Q: What is the target, and where is the site?

A: It is glutaredoxin, a small redox protein, and the site spans helices and an adjoining loop. All structures and binding outcomes here are computed, not measured.

Q: The target sequence is: MTLSCVLPHVCEALNNMAPVTIYTRDFCGYCARAKALLDMKGVDYAEYNATTTPEYRQEMIEKSGGTTFPQIFINGQHVGGCDDLHALERAGKLDAMLAG

The starting antibody Fv is: VH: QVQLQESGAGLVKPSETLSLTCGVAGGSLGGYVWSWIRQPPGKGLEWIGEILAFGITFYNPSLKSRVTISVDTSKSQFSLKLSSVTAADTAVYYCARHNIDRYDYDSSFYWGQGTLVTVSS VL: DIQMTQSPSILSASVGDRVTITCRASQSIDGKLAWYQQKPGKAPTLVIYDATNLKSGVPSRFSGTESGTEFTLTISSLQPDDFATYYCQQYDDIPATFGQGTKLEIK

A model of the two together, with the target as the first chain:
């Protein structure tokens, strides 16, 4: 049994990967490095760009407590920013989190 | 404590591939961004690209069609290949390290000594 | 790409002088700016990171400031060892980009 989605992006069909949300801004190298790791994992993440939609900055702060970009959520759980995501991969924990 | 050393041929013929290796001593490759920067004689610095420990690369758009950066963690090395070189690619080539961690910049920004590569016509 | 505009290109000064070198970023870079010193035939060495923080072991006569997109490197009393070329670098976005450099020469 796969878990139901708790994020707004997609809950219509269950899949083998946890839902992933990333809050970004334009001109952000840390955002690029975080997305590249998720892309390498084949993750279909939902990107909320606060430059194009300023409301996403406040939403990110409310959900994560952080004011810097990016902020990443896996299966509704806040995992942190770019350095935190890469630390999870370095520790061998990211694949399990993405599998649900 | 970390030491970076560039190596490779110092003379490359036009249209061939420039190939350099950066050896890393005194530390692991994990947790860092590894980059190549070049400086033509008497001129400024140009960032070529970077590689992260898992093989993720980013290249300067001005060069990206010709650049490949790779990493060999078993040898503690990362490398640069630049194809189809011309005289404009003559430069001192540096390898460098910086942290992906936004909180520890004082202990990052290590540079190798640099190696001159001349493209002779 | 974020353009870094550095001025002046050449600065002539005497030992004991106070000098200031300026970089302007084409957009906000969230303080992600380094200053490097480079002597002929040597790799650049870090002087300032995050716009204002002095690298360990660098003399306190060096300082950095940030105001919006304008950044400065100041040397309060020049010493003979300070004559070199200085570069700023932004590392907020990819590609990282450098200013054109300032050659600090003895007058």
């Amino acid at each position: 049994m796969t878990l139901s989605c708790v994020l707004p992006h997609v809950c219509e069909a269950l899949n083998n990967m946890a839902p992933v949300t990333i809050y970004t801004r334009d001109f952000c190298g840390y955002c690029a490095r975080a997305k590249a790791l998720l892309d390498m994992k084949g993750v279909d993440y939902a990107e909320y760009n606060a430059t194009t939609t300023p409301e996403y900055r406040q939403e990110m702060i409310e959900k994560s407590g952080g004011t810097t970009f990016p902020q990443i959520f896996i299966n509704g759980q806040h995992v942190g920013g770019c350095d935190d995501l890469h630390a999870l991969e370095r520790a061998g924990k990211l694949d399990a989190m993405l599998a649900g | 404590q970390v030491q970076l050393q560039e190596s490779g041929a110092g003379l490359v013929k036009p249209s061939e591939t420039l190939s350099l290796t950066c050896g890393v001593a005194g530390g692991s490759l994990g947790g860092y961004v590894w980059s190549w920067i070049r400086q033509p004689p008497g001129k400024g610095l140009e960032w070529i690209g970077e590689i992260l420990a898992f093989g993720i690369t980013f290249y300067n758009p001005s060069l990206k069609s010709r650049v490949t950066i790779s990493v060999d963690t078993s040898k503690s090395q990362f490398s640069l290949k630049l194809s189809s070189v011309t005289a404009a690619d003559t430069a001192v080539y540096y390898c460098a390290r910086h942290n992906i961690d936004r909180y520890d910049y004082d202990s990052s920004f290590y540079w190798g000594q640099g190696t001159l590569v001349t493209v002779s016509s | 790409d974020i353009q870094m505009t550095q001025s002046p290109s050449i600065l002539s000064a005497s030992v004991g002088d106070r000098v200031t070198i300026t970089c302007r970023a084409s957009q906000s870079i969230d303080g992600k700016l380094a200053w490097y010193q480079q002597k002929p035939g040597k790799a650049p060495t870090l002087v300032i990171y995050d716009a204002t923080n002095l690298k360990s072991g660098v003399p306190s006569r060096f300082s950095g400031t940030e105001s919006g997109t304008e950044f400065t490197l100041t040397i309060s009393s020049l010493q003979p060892d300070d004559f070199a070329t200085y570069y700023c670098q932004q590392y907020d976005d990819i590609p990282a980009t450098f200013g054109q450099g300032t050659k600090l020469e003895i007058k």

How are residues identified?

A: Numbering is sequential along each chain, not by an antibody scheme. Binder residues are marked heavy-chain or light-chain.

Q: Heavy-chain I100 rests against target C82 and H86, and light-chain I94 against target G29 and R33. Do I100W and I94Y together tend to improve or spoil binding?

A: They are predicted to spoil it badly. No reliable pose emerges, so it is only an inference that the bulkier rings do not fit.

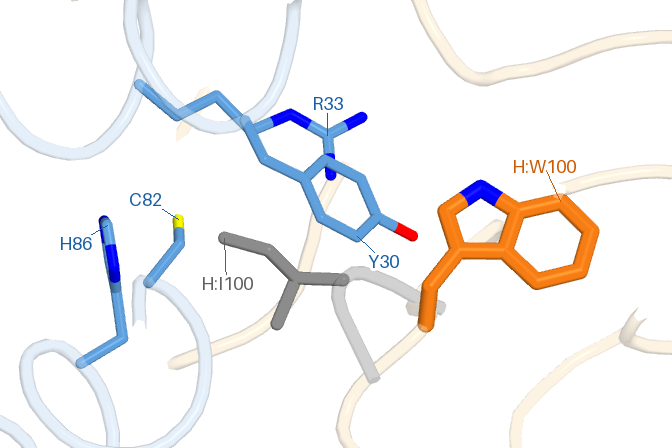
Heavy-chain I100W near target C82 and H86, with the old side chain gray, the new one orange and target residues blue. Throughout, dashed lines are the polar contacts of just the one model drawn; the discussion ignores those that don't recur across predictions.

Q: Heavy-chain E50 forms a salt bridge with target R33, while light-chain D93 touches target F27 and hydrogen-bonds to the C28 backbone. Does a mutant with heavy-chain E50A and I100Y plus light-chain D93N outperform the running best?

A: No, it is predicted to fall far short and cannot be placed confidently. Alanine cannot form the salt bridge, which may contribute.

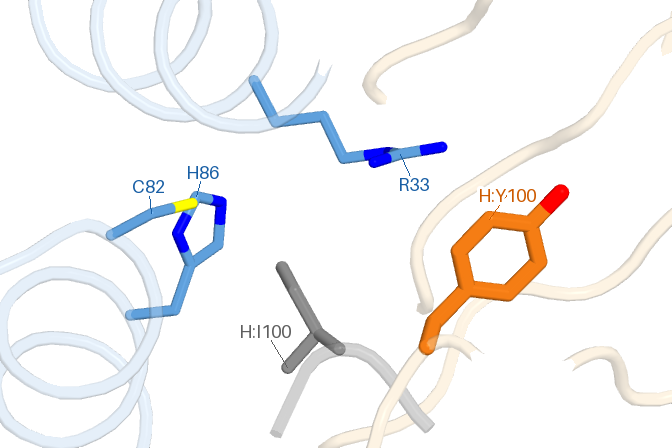
Heavy-chain I100Y, laid onto the earlier pose, near target R33, C82 and H86.

Q: Heavy-chain L52, like I100, lies against target H86. Rate heavy-chain L52S and I100H with light-chain D93T: helps, hurts, or neutral?

A: Hurts greatly, by prediction. The pose is uncertain, but polar replacements may remove useful hydrophobic cover from target H86.

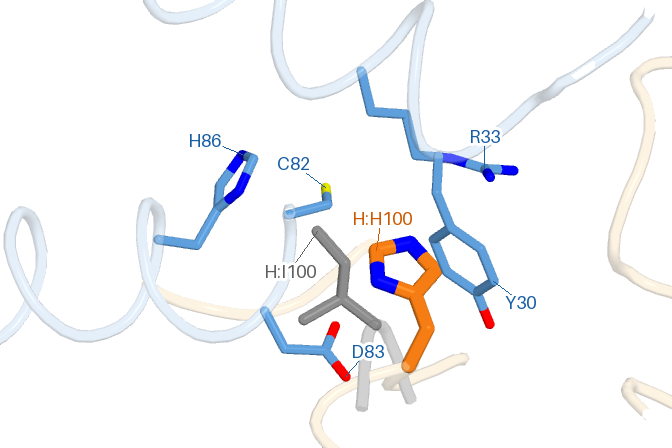
Heavy-chain I100H near target C82, D83 and H86.

Q: Heavy-chain I56 touches target A36 and M40. Does I56F, with heavy-chain L52H, improve or spoil binding?

A: It is expected to spoil it. The phenylalanine adds target L37, and heavy-chain R102 reaches target D83, but the histidine meets target R33 instead of H86. Losing the leucine's packing may outweigh those gains.

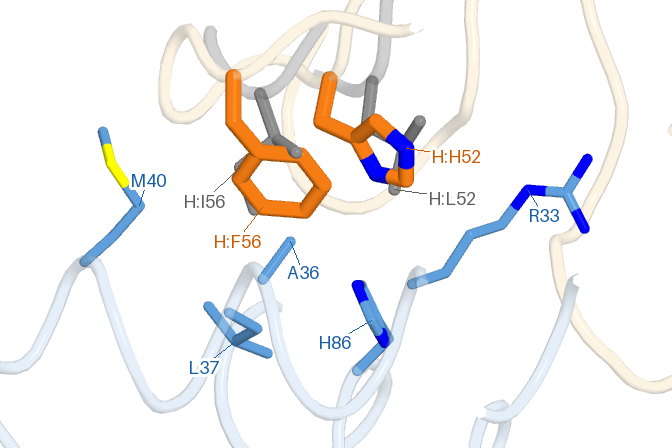
Heavy-chain I56F and L52H with target R33, A36, L37, M40 and H86.

Q: Heavy-chain V33 grazes target R33, and heavy-chain R102 hydrogen-bonds to target T68. Is it correct that V33I with R102N outperforms the running best?

A: Yes, by a large predicted margin, and both substitutions carry forward. The isoleucine packs against target R33, and the asparagine's backbone hydrogen-bonds to target D83. Isoleucine's extra carbon plausibly fills a gap, though neither substitution is tested alone.

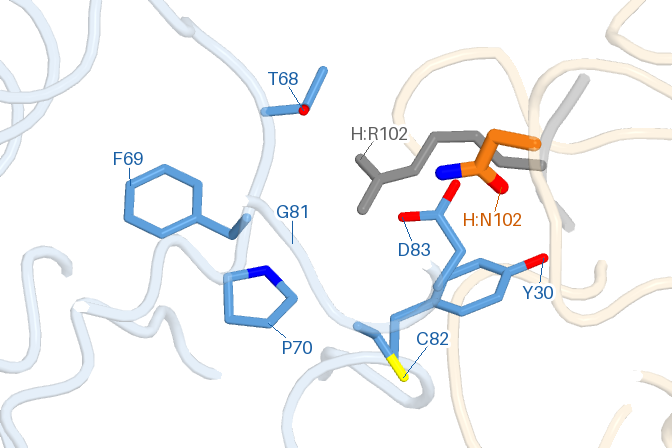
Heavy-chain R102N with target T68, C82 and D83.

Q: Heavy-chain D101 sits near the like charge of target D83. How does D101K rate alongside heavy-chain E50D and I100V, which shorten the partners of target R33 and H86?

A: It hurts predicted binding severely, and the pose changes. The aspartate hydrogen-bonds to target H9, the valine pairs backbones with target V6, and the lysine touches target L3, C5 and C11. The shorter side chains may no longer hold the original site.

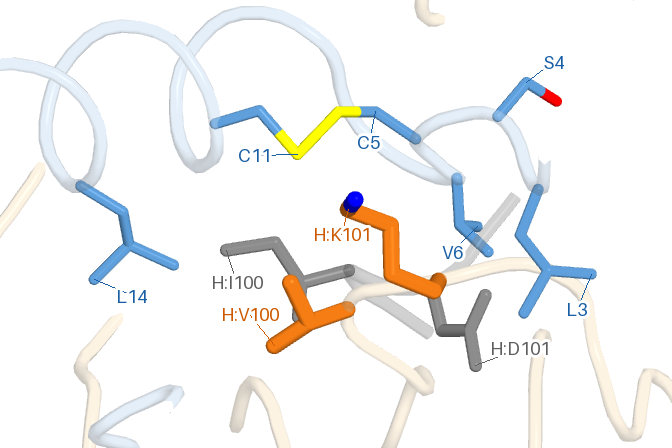
Heavy-chain I100V and D101K near target L3, C5, V6 and C11, with the old binder laid onto the new pose.

Q: Heavy-chain G30 skims target R90, light-chain Y91 skims target Y30, and heavy-chain N102 bonds to target D83. Do G30V, Y91R and N102P improve or spoil binding?

A: They spoil modelled binding badly. The valine and arginine make only glancing contacts, while the proline touches target D83 and D84 without the hydrogen bond. Heavy-chain Y32 gains target R90, but heavy-chain I56 loses target M40 and light-chain I94 loses target R33. Proline, rigid and lacking a backbone NH, may distort the loop.

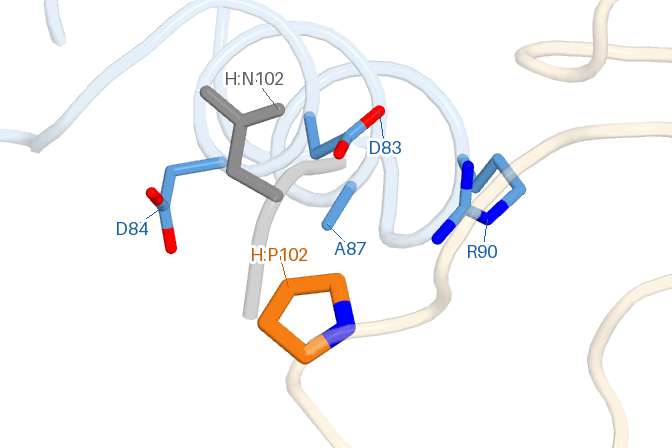
Heavy-chain N102P near target D83 and D84, with the old binder laid onto the new pose.

Q: Heavy-chain Y103 brushes target D83, and light-chain D93 now bonds to the target backbone at C28 and G29. Do Y103G and D93N, with the heavy-chain reversion N102R, outperform the running best?

A: No, they are predicted to underperform. The arginine and asparagine keep the hydrogen bonds, and the glycine makes no lasting contact. The contacts explain little; perhaps glycine loosens the loop.

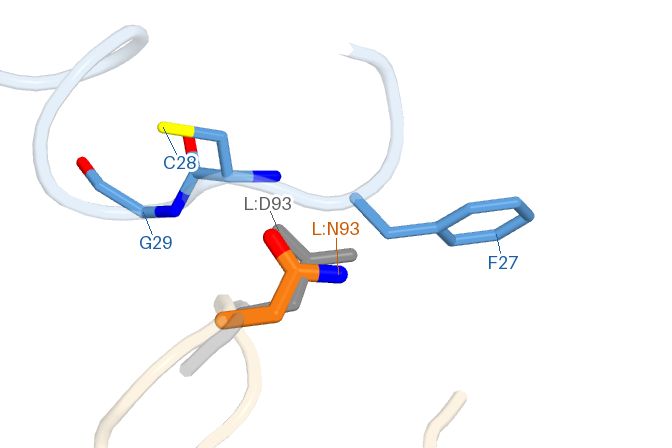
Light-chain D93N with target F27, C28 and G29.

Q: Heavy-chain I33 and E50 and light-chain I94 all meet target R33. Rate I33W, E50Q and I94Y together: helps, hurts, or neutral?

A: Hurts greatly in the prediction, with no dependable pose. Adding bulk while removing the countercharge probably disrupts the fit around that arginine.

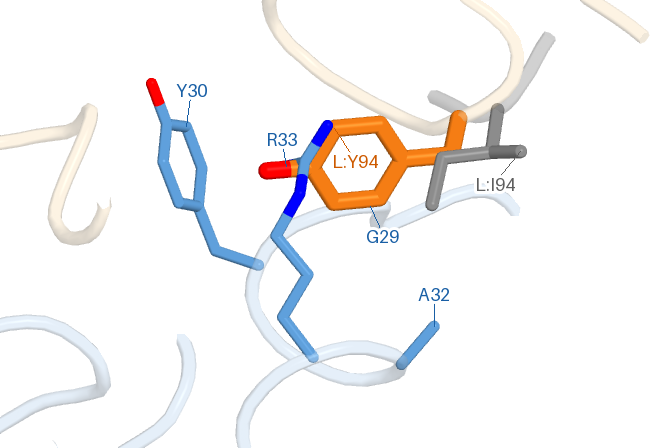
Light-chain I94Y, laid onto the earlier pose, near target G29 and R33.

Q: Heavy-chain F58 covers target A32, R33 and A36. Does F58E, with light-chain I94Y, tend to improve or spoil binding?

A: It is expected to spoil it severely, and the pose is unresolved. Glutamate may suit the alanines poorly, but every mutant containing light-chain I94Y has lacked a reliable pose, so either could be responsible.

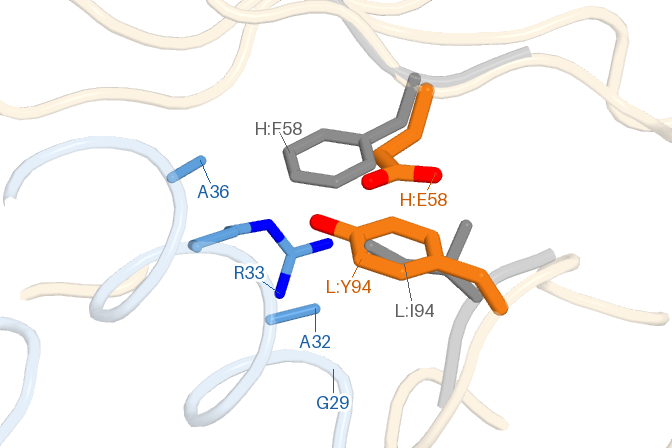
Heavy-chain F58E and light-chain I94Y, laid onto the earlier pose, near target G29, A32, R33 and A36.

Q: Heavy-chain D104 has no stable contact, heavy-chain D101 neighbours target D83, and light-chain D93 holds the target loop. Do D104S, D101E and D93G beat the running best?

A: No, their computed performance is far lower. The glutamate touches target D83 and bonds through its backbone to target Y30, while the serine stays uninvolved. The glycine loses the loop hydrogen bonds, although the contacts cannot single out a cause.

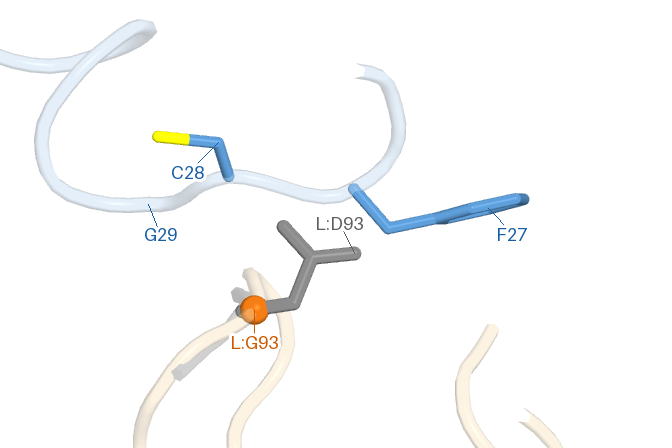
Light-chain D93G with target F27, C28 and G29.

Q: Heavy-chain F54 contacts target L37, M40, H86 and E89, and light-chain D30 forms a salt bridge with target R25. How do F54T and D30Y rate together with heavy-chain D101E?

A: They help predicted binding, and all three carry forward. The threonine keeps only target M40, the tyrosine lies against target R25, and the glutamate packs against target D83 despite their like charges. New packing may offset the lost contacts, but the credit cannot be divided.

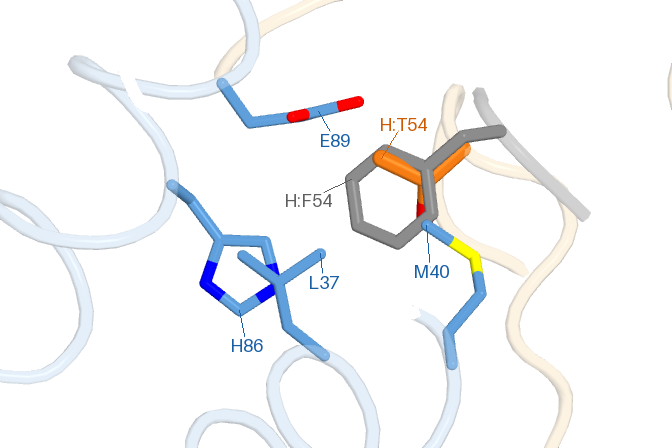
Heavy-chain F54T with target L37, M40, H86 and E89.

Q: Heavy-chain I56 now touches target A36, L37 and M40, and heavy-chain E101 touches target D83. Do I56W and E101M improve or spoil binding?

A: They are predicted to spoil it badly. The tryptophan loses target L37, and the methionine meets target H86 instead of D83. The large ring may fit the helix poorly, and removing the like charge brings no rescue.

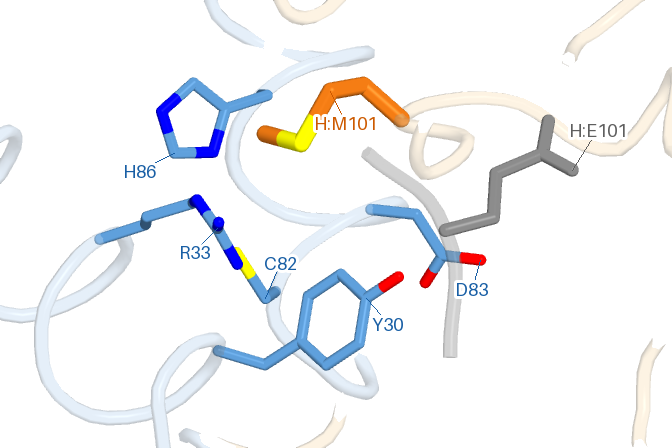
Heavy-chain E101M with target C82, D83 and H86.

Q: Heavy-chain N99 and N102 now only graze target Y30 and D83 respectively, while light-chain D93 still holds the loop. Do N99S, N102E and D93G outperform the running best?

A: No, predicted performance is on par, so the running best stays. The serine has no steady contact, the glutamate packs against target Y30, and the glycine again loses the hydrogen bonds. Either those bonds are dispensable or the new packing compensates.

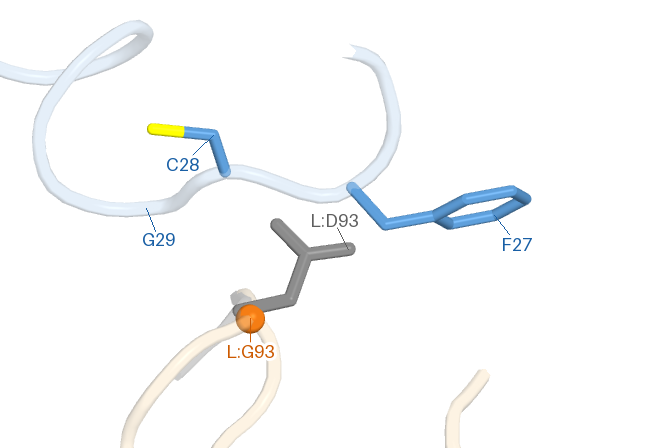
Light-chain D93G beside target F27, C28 and G29.

Q: Heavy-chain L52 touches target H86, and heavy-chain T54 touches target M40. Rate L52Y with T54H: helps, hurts, or neutral?

A: Hurts, by prediction. The tyrosine spans target R33 and H86, and the histidine leaves target M40 to pack and hydrogen-bond with H86. Two rings may crowd this spot despite the added contacts.

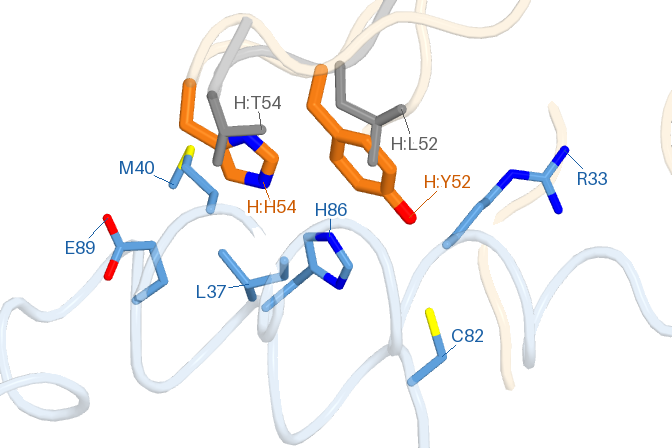
Heavy-chain T54H and L52Y with target R33, M40 and H86.

Q: Which design is best overall?

A: The one carrying heavy-chain V33I, F54T, D101E and R102N with light-chain D30Y. It is predicted to bind far better than the start, with a confidently modelled interface.

Its sequence is: VH: QVQLQESGAGLVKPSETLSLTCGVAGGSLGGYIWSWIRQPPGKGLEWIGEILATGITFYNPSLKSRVTISVDTSKSQFSLKLSSVTAADTAVYYCARHNIENYDYDSSFYWGQGTLVTVSS VL: DIQMTQSPSILSASVGDRVTITCRASQSIYGKLAWYQQKPGKAPTLVIYDATNLKSGVPSRFSGTESGTEFTLTISSLQPDDFATYYCQQYDDIPATFGQGTKLEIK

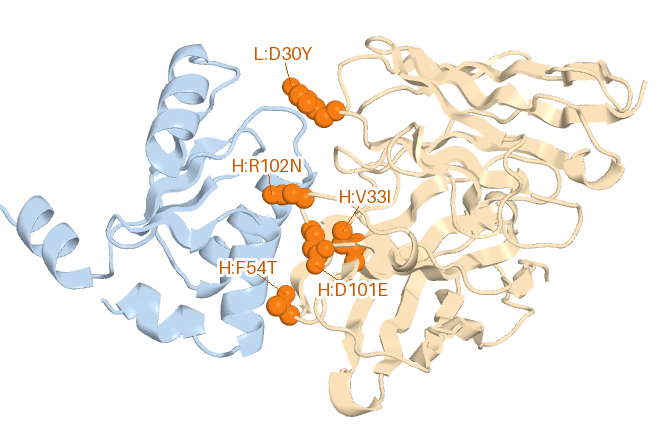
The final complex, with the target pale blue, the binder pale orange and side chains that differ from the start as orange spheres.

Q: What does this target want from a binder?

A: The predictions favor surrounding target R33 with an acid, heavy-chain E50, and hydrophobic packing from heavy-chain I33 and F58 and light-chain I94. They favor medium aliphatic side chains on the helices: heavy-chain L52 and I100 against target H86, and heavy-chain I56 against target A36, L37 and M40. The favored combination also has a small heavy-chain T54, with heavy-chain E101 and N102 near target D83. At the loop, light-chain Y30 and D92 meet target R25, while light-chain D93 supplies hydrogen bonds that may be replaceable.

Because the substitutions come in groups, each preference is an inference. Overall, the predictions argue against rings at heavy-chain 52, 56 and 100 or light-chain 94, proline at heavy-chain 102, and shortening or neutralizing heavy-chain E50.